# Reshaping a minibinder against a YopX domain protein

Our target is a YopX protein domain-containing protein from Paenibacillus.

Target sequence: MSRIPKYRAWYKPLGVMIEPENLVMINFDTKVLGVYLEMDGKGYHELRMSDFELMQYTGRCDLHGREIFEGDITKQTYHAEGRDENHELVSFDGWHIGPVMLTPGAGIVMKHPIRYSLETDETEPTKMYKKVSGKRAEVIDNIYENPALLGGEAAKA

Starting binder: ELTIIIKGYDVNGNIIILKVIFKPDIITIRLTREGDDDDDEEVFLENLEDAIEVIKEYLRFFVRR

Backbone model:
């Protein structure tokens, strides 16, 4: 066992994120989550699992040390240089923005990220699964709190 | 499985290696730089047409001396 399992949960009825410190019980047999949440005059609830979207901690941190969970949206920069026929420096800069998923064989990837090019000021969808880099990736949001971020136009920001 | 390895140099003279691994259901493309194994570029694609476009893109980082 190389890491302690950790989960985050999106509570669909209220549209709120339950952070790991407030998700205190997961019963996969009874399909119930125990959560700290101020609701209906109480601070603790045992709620049905089907009302949540569970997100597992990936075991990796982003470039700022923030823990990366399934469903996070990461922005991962790229930079490359070359020289043209005239020996002038040519650079390629931009980023990929996409949702994080765990895969059994490939580890932690962004699924079908949107690529932005600084040179062209254009976004394009991709069909790749791109490995998340702890040195260049930054968690910027997640698919539940900001799904529109995957819509291309927002990827320019 | 088929593996293609292309070794060359970037603009700063550092060795870069493009490795393409063909498996039945997935194509893995990995770009590594000499001495920087922790920051490899690695992508996975489900078809050859998409993989060729990525390979073309990565080959632009290789320079002739």
């Amino acid at each position: 066992m190389s890491r302690i399992p950790k989960y985050r949960a999106w509570y669909k009825p209220l549209g709120v994120m339950i952070e790991p410190e407030n998700l205190v019980m997961i019963n996969f047999d009874t399909k119930v989550l125990g959560v700290y949440l101020e609701m209906d005059g109480k601070g603790y609830h045992e709620l049905r699992m089907s009302d949540f979207e569970l997100m597992q901690y990936t075991g990796r941190c982003d470039l700022h040390g923030r823990e990366i969970f399934e469903g996070d949206i990461t922005k991962q920069t790229y930079h490359a240089e070359g020289r043209d026929e005239n020996h002038e420096l040519v650079s390629f800069d931009g980023w990929h923005i996409g949702p994080v998923m765990l895969t059994p064989g490939a580890g932690i990837v962004m699924k079908h990220p949107i690529r932005y090019s600084l040179e062209t000021d254009e976004t394009e969808p991709t069909k790749m699964y791109k490995k998340v880099s702890g040195k260049r990736a930054e968690v910027i949001d997640n698919i539940y709190e900001n799904p529109a971020l995957l819509g291309g136009e927002a990827a320019k920001a | 499985e088929l593996t293609i390895i292309i070794k060359g140099y970037d603009v700063n003279g550092n060795i870069i290696i493009l490795k393409v691994i063909f498996k039945p259901d997935i194509i893995t493309i990995r770009l590594t730089r000499e001495g920087d194994d922790d920051d490899d570029e690695e992508v996975f694609l489900e078809n050859l047409e998409d993989a060729i476009e990525v390979i073309k893109e990565y080959l632009r980082f290789f320079v002739r001396r």

Every structure we discuss is a computed model of binder and target, and every outcome a prediction rather than a measurement.

## 1. Phe44Tyr

We begin on the binder's fourth strand with Phe44Tyr. The phenylalanine rests against the target's Ala106, Val109 and Tyr129, and pairs with the Tyr129 backbone. When this change is applied, predicted binding should stay about the same. Tyrosine makes the same contacts, so its hydroxyl seems to add little. The starting binder remains our parent sequence, the best design so far.

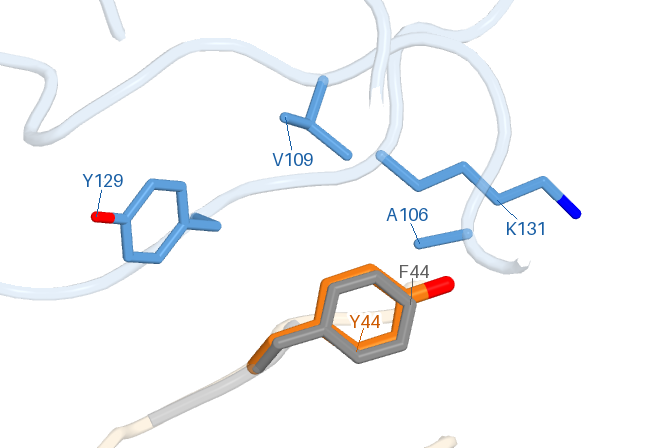
Phe44Tyr, with the old side chain gray, the new one orange, and target Ala106, Val109, Tyr129 and Lys131 blue. The close-ups each come from a single predicted structure, whose polar contacts are dashed; the text counts only contacts that most of the models share.

## 2. Glu42Asp

On the same strand, Glu42Asp shortens a residue that meets target Lys131 through packing, a salt bridge and backbone pairing. Incorporating it is predicted to reduce affinity. Here only the backbone bond survives, and binder Asp39 lets go of target Ser133 and Arg136. The charge is unchanged, so length probably matters.

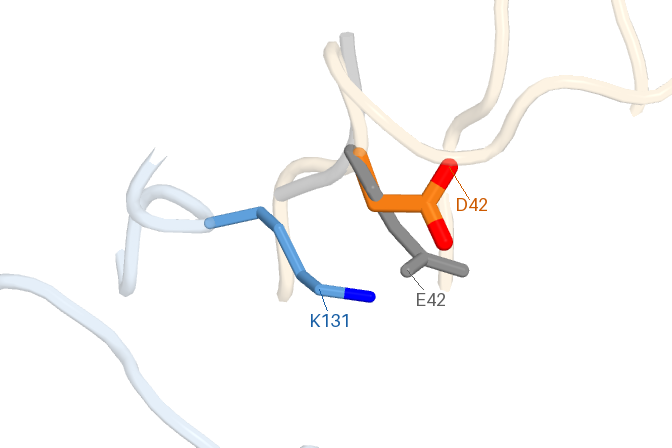
Glu42Asp beside target Lys131.

## 3. Arg33Pro

Arg33Pro replaces a third-strand arginine that only grazes target His79. Edited this way, the binder is expected to bind less strongly. Proline makes no lasting target contact. Binder Asp40 gains a salt bridge to target Lys131, while binder Asp39 stops packing against target Arg136. Proline lacks a backbone NH and may disturb the strand and the loop beyond it.

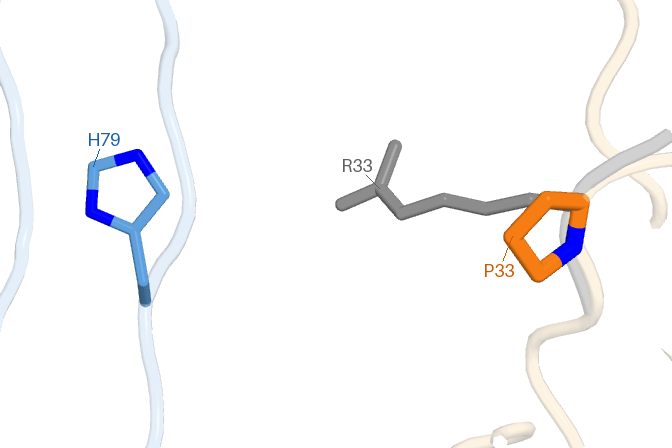
Arg33Pro near target His79.

## 4. Glu57Trp

Now to the binder's helix, where Glu57Trp replaces the salt-bridge partner of target Arg115. With this change, the modeled interaction should strengthen. Tryptophan lies against Arg115 and also reaches target Tyr78. A broad ring suits both arginine and aromatic neighbors, which plausibly outweighs an exposed charge pair. Trp57 joins the parent sequence.

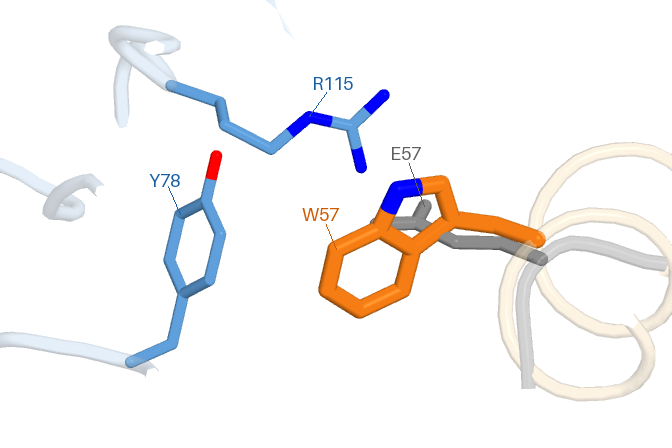
Glu57Trp with target Tyr78 and Arg115.

## 5. Val11Asp

Val11Asp changes a binder loop residue nestled against the target's Glu81, Gly82 and Leu89. Incorporating it is predicted to reduce affinity sharply. Aspartate finds a salt bridge with target Arg83, but gives up the packing and sits near the negative Glu81. Repulsion and lost nonpolar contact likely cost more than the bridge returns.

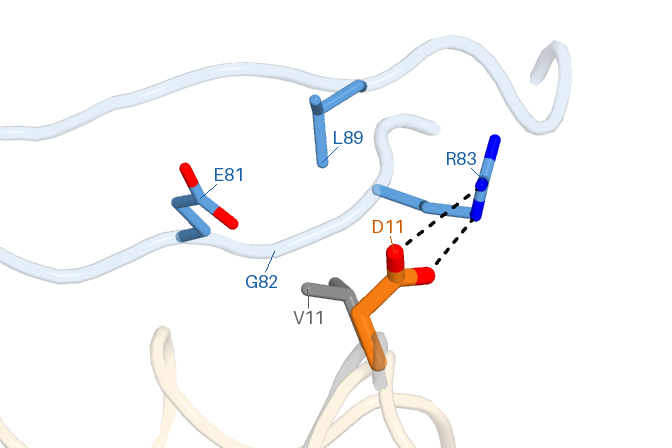
Val11Asp among target Glu81, Gly82, Arg83 and Leu89.

## 6. Asp39Gln

Asp39Gln falls in the binder loop leading into the fourth strand. The aspartate hydrogen-bonds to the target's Ser133, touches its Lys135 and forms a salt bridge with its Arg136. So edited, the binder is predicted to bind more strongly.

Glutamine bonds instead to the backbone of target His79, as binder Arg33 now does, and the backbones of binder Asp38 and Asp40 bond to target Arg136. A neutral residue here seems to let the whole loop settle differently. We carry Gln39 forward.

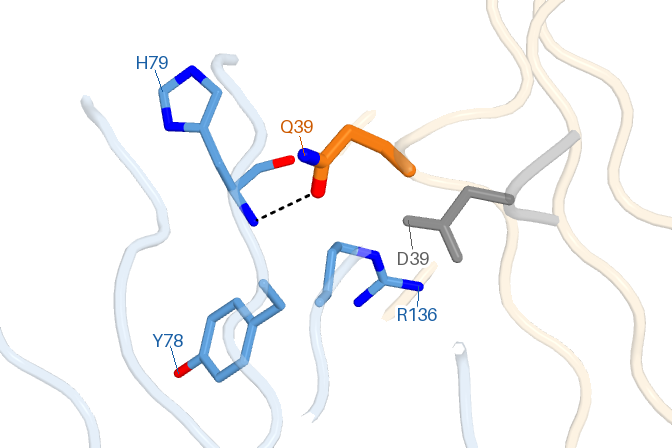
Asp39Gln, with the old binder laid onto the new pose, near target Tyr78, His79 and Arg136.

## 7. Asp37Pro and Phe61Met

This step combines Asp37Pro in that loop with Phe61Met in the helix. The aspartate forms a salt bridge with target Lys135, and the phenylalanine touches target Ala80 and Phe92. When both changes are applied, predicted binding should strengthen.

Yet proline has no steady partner, and methionine keeps only Ala80, so the contacts don't explain the gain. Proline may stiffen the loop, but we cannot credit either change alone. Both enter the parent sequence.

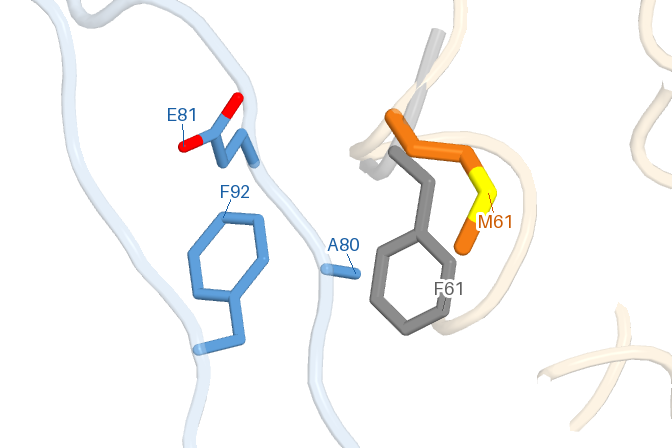
Phe61Met with target Ala80, Glu81 and Phe92.

## 8. Glu42Phe

Glu42Phe puts a ring in place of the strand glutamate that pairs with target Lys131. Incorporating it is expected to lower affinity. Backbone bonding and packing remain, but the salt bridge goes, and binder Phe44 slips off target Val109. Bulk apparently cannot stand in for a long, acidic side chain.

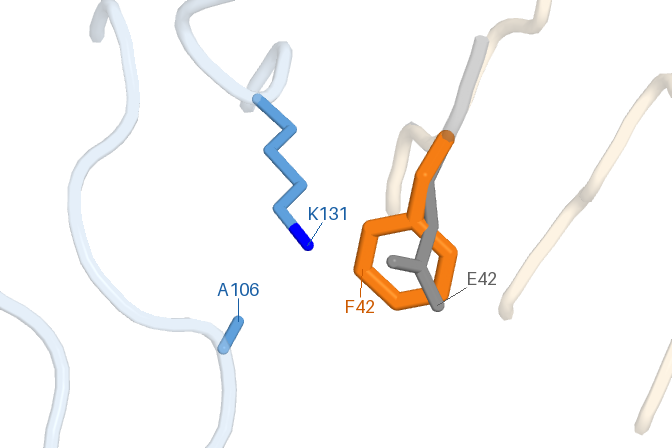
Glu42Phe with target Ala106 and Lys131.

## 9. Gln39Met and Glu41Ala

Consider Gln39Met together with Glu41Ala. The glutamine bonds to the target's His79 backbone, while the glutamate, on the fourth strand, forms salt bridges with target Lys130 and Arg136. With these changes, the binder is predicted to bind far less strongly. Methionine leans on Arg136, and alanine hardly reaches Lys130. We may suspect the missing charge, though this step cannot separate the effects.

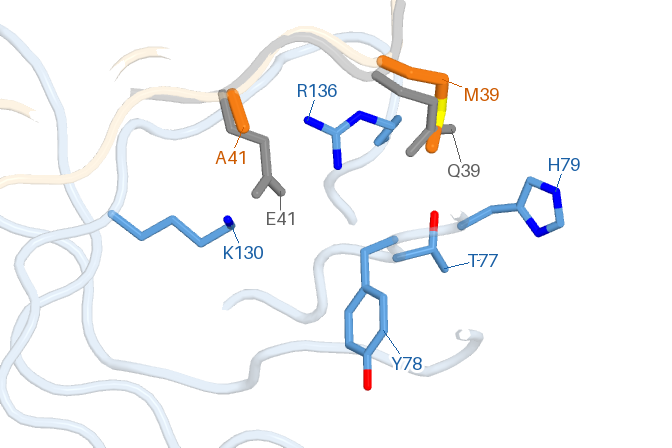
Gln39Met and Glu41Ala near target His79, Lys130 and Arg136.

## 10. Glu41Trp

Glu41Trp changes only the acidic partner of target Lys130 and Arg136. When it is applied, the modeled interaction should weaken greatly. Tryptophan finds packing on target Tyr78 and Ala80, but the salt bridges vanish. The same swap helped on the helix; here, beside a pair of basic residues, charge seems worth much more than surface.

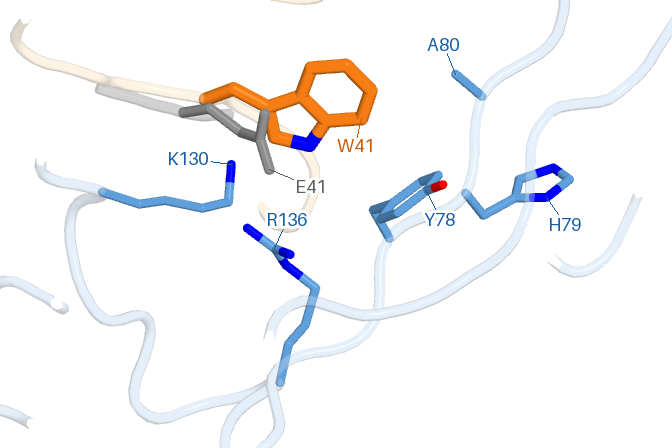
Glu41Trp with target Tyr78, Ala80, Lys130 and Arg136.

## 11. Asp38Glu

Back in the loop, Asp38Glu lengthens a residue that packs and pairs its charge with target Lys135, while its backbone bonds to target Arg136. Incorporating it should leave predicted affinity about where it is. Glutamate retains the packing and backbone bond without the salt bridge, suggesting that this bridge contributes little. The parent sequence keeps Asp38.

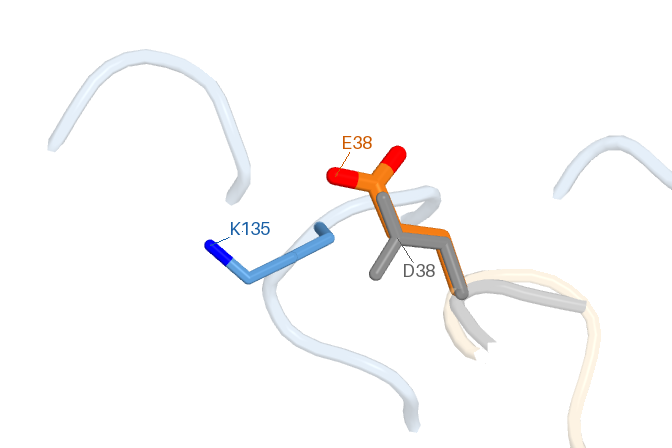
Asp38Glu beside target Lys135.

## 12. Gln39Leu and Glu41Asp

Gln39Leu replaces the hydrogen-bond partner of target His79, and Glu41Asp shortens the acid facing target Lys130 and Arg136. Edited at both places, the binder is expected to bind about as strongly. Leucine rests against His79, and aspartate preserves the salt bridges. Unless the changes offset each other, binder position 41 accepts either acid, and position 39 can trade its hydrogen bond for packing. Neither change is kept.

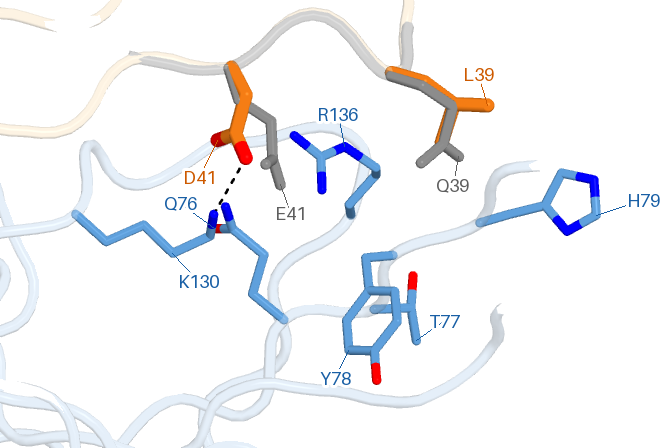
Gln39Leu and Glu41Asp near target His79, Lys130 and Arg136.

## 13. Asp38Pro

Asp38Pro alters the loop residue that holds target Lys135 by its side chain and target Arg136 by its backbone. With this change, predicted binding should weaken markedly. Proline holds neither. Binder Arg33 and Gln39 also lose their bonds to target His79, and binder Asp40 its bond to Arg136. Proline's constrained backbone probably cannot adopt the shape this network needs.

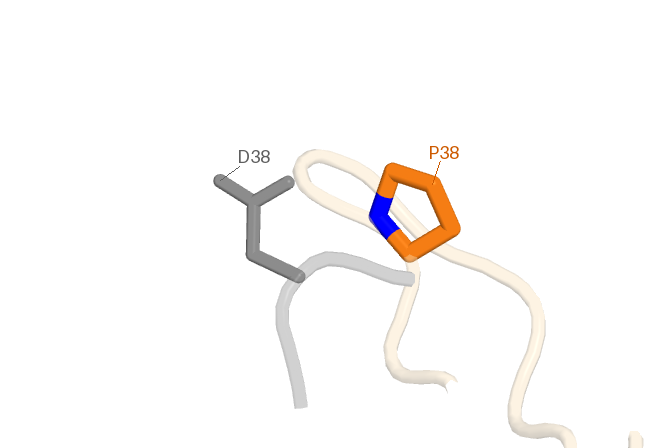
Asp38Pro, with the old binder laid onto the new pose and no target residue close enough to draw.

## 14. Asp40Pro and Phe44Ile

Next we pair Asp40Pro with Phe44Ile. The aspartate's backbone bonds to target Arg136, and the phenylalanine covers target Ala106, Val109 and Tyr129. Incorporating both is predicted to cut affinity severely.

Proline loses contact, and isoleucine keeps only the backbone pairing with Tyr129. Binder Asp38 exchanges its backbone bond to Arg136 for a salt bridge and reaches target Ser133, while binder Gln39 loses its hydrogen bond and Glu42 its salt bridge. A distorted loop, lost ring packing or both could be responsible.

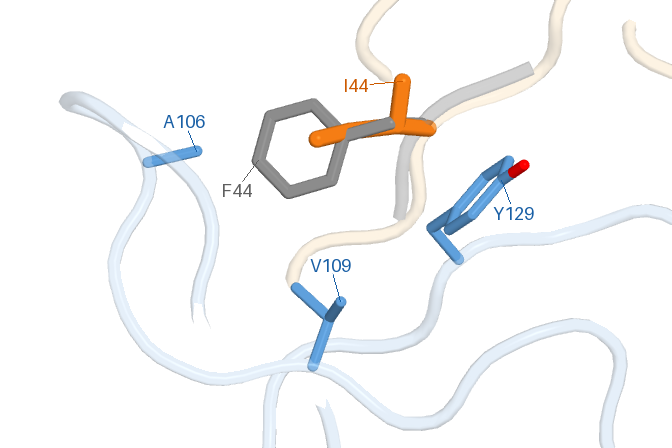
Phe44Ile with target Ala106, Val109 and Tyr129.

## 15. Glu41His and Val54Leu

Glu41His replaces the acid facing target Lys130 and Arg136, while Val54Leu enlarges a helix residue that just brushes target Met128. So edited, the binder is expected to bind much less strongly.

Leucine does settle against Met128, but histidine offers only a hydrogen bond to Lys130. Binder Gln39, Val43 and Glu46 also lose contacts with target His79, Lys130 and Tyr129, respectively. Lost charge is again the likely cause, although leucine may contribute.

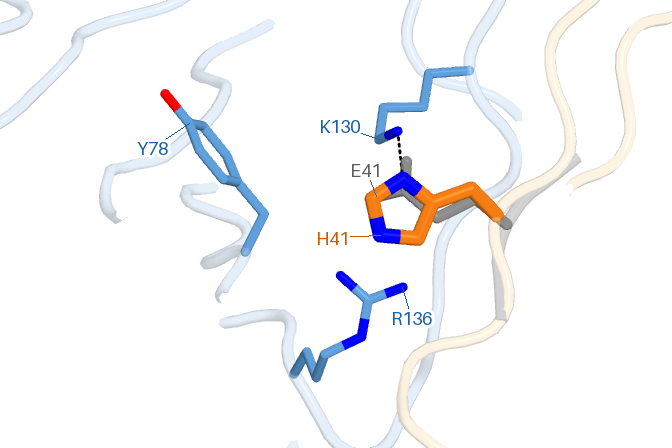
Glu41His with target Tyr78, Lys130 and Arg136.

## 16. Glu42Asp and Phe44Leu

Glu42Asp and Phe44Leu trim the strand's partner for target Lys131 and its ring over target Ala106, Val109 and Tyr129. When they are applied, the modeled interaction should weaken.

This time aspartate keeps the Lys131 contacts, salt bridge included. Leucine holds only Tyr129, to which binder Glu46 adds a hydrogen bond. Uncovering Ala106 and Val109 may hurt, but Glu42Asp was unfavorable alone, so we cannot simply blame leucine.

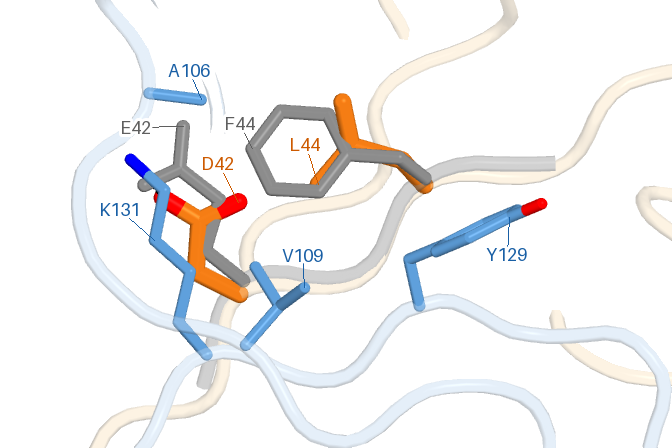
Glu42Asp and Phe44Leu with target Ala106, Val109, Tyr129 and Lys131.

## 17. Asp38Tyr

Asp38Tyr swaps the loop acid touching target Lys135 and Arg136 for an aromatic residue. Incorporating it is not expected to alter affinity appreciably. Tyrosine lies against both, bonds to the Lys135 backbone and keeps its own backbone bond to Arg136, while binder Arg33 gains contact with target Ala80. Backbone geometry seems to matter more here than side-chain identity. The parent sequence stands.

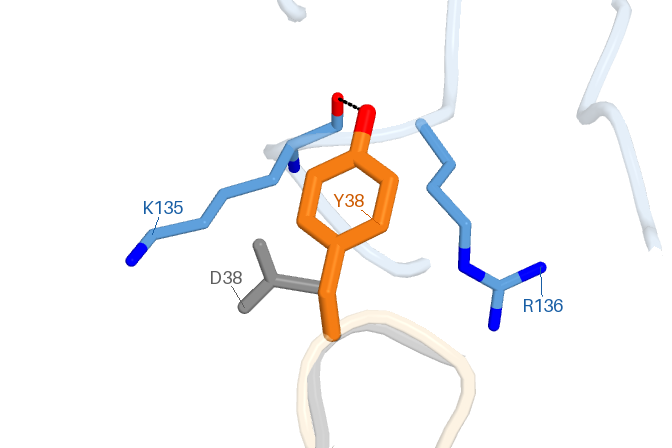
Asp38Tyr beside target Lys135 and Arg136.

## 18. Glu41Ile

Glu41Ile puts a branched, nonpolar residue where glutamate pairs with target Lys130 and Arg136. With this change, the binder is predicted to bind far less strongly. Isoleucine scarcely reaches either, and binder residues 38 to 40 lose their hydrogen bonds to target His79 and Arg136. The acid may therefore also help position the neighboring loop.

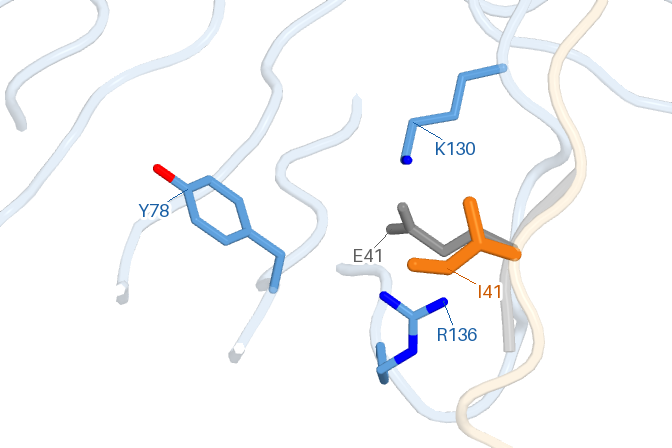
Glu41Ile with target Tyr78, Lys130 and Arg136.

## What this target wants

Our best design comes from step 7 and carries Asp37Pro, Asp39Gln, Glu57Trp and Phe61Met. It is predicted to bind far better than the starting binder, with a confidently modeled interface.

Final binder: ELTIIIKGYDVNGNIIILKVIFKPDIITIRLTREGDPDQDEEVFLENLEDAIEVIKWYLRMFVRR

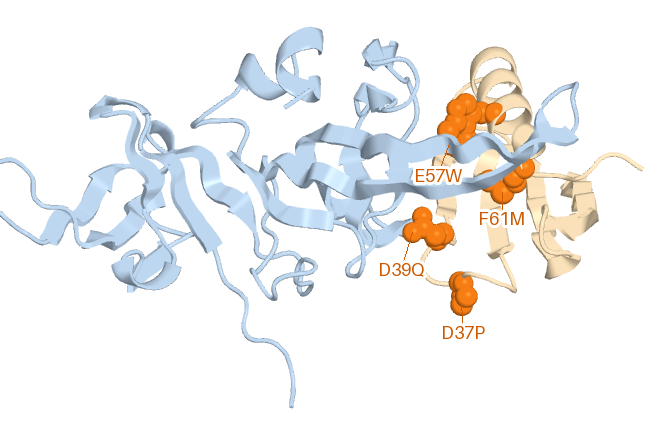
The final complex, with the target pale blue, the binder pale orange and side chains that differ from the start as orange spheres.

So what do the predictions favor? First, a binder strand that pairs with the backbone of target Tyr129 and Lys131. Along it, they favor an acid at position 41 for target Lys130 and Arg136, glutamate at 42 for Lys131, and phenylalanine or tyrosine at 44 over target Ala106, Val109 and Tyr129.

Around that strand, they favor tryptophan at 57 against target Tyr78 and Arg115, nonpolar valine at 11 near target Glu81, and a neutral residue such as glutamine at 39 beside target His79. Position 38 accepts varied side chains provided its backbone still reaches Arg136. Pro37 and Met61 are supported only as a pair.

The predictions argue against an acid at binder position 11, proline at 33 or 38, and possibly proline at 40, which we never see alone. Above all, they favor keeping the negative charge at 41: every design without it falls far behind in predicted binding.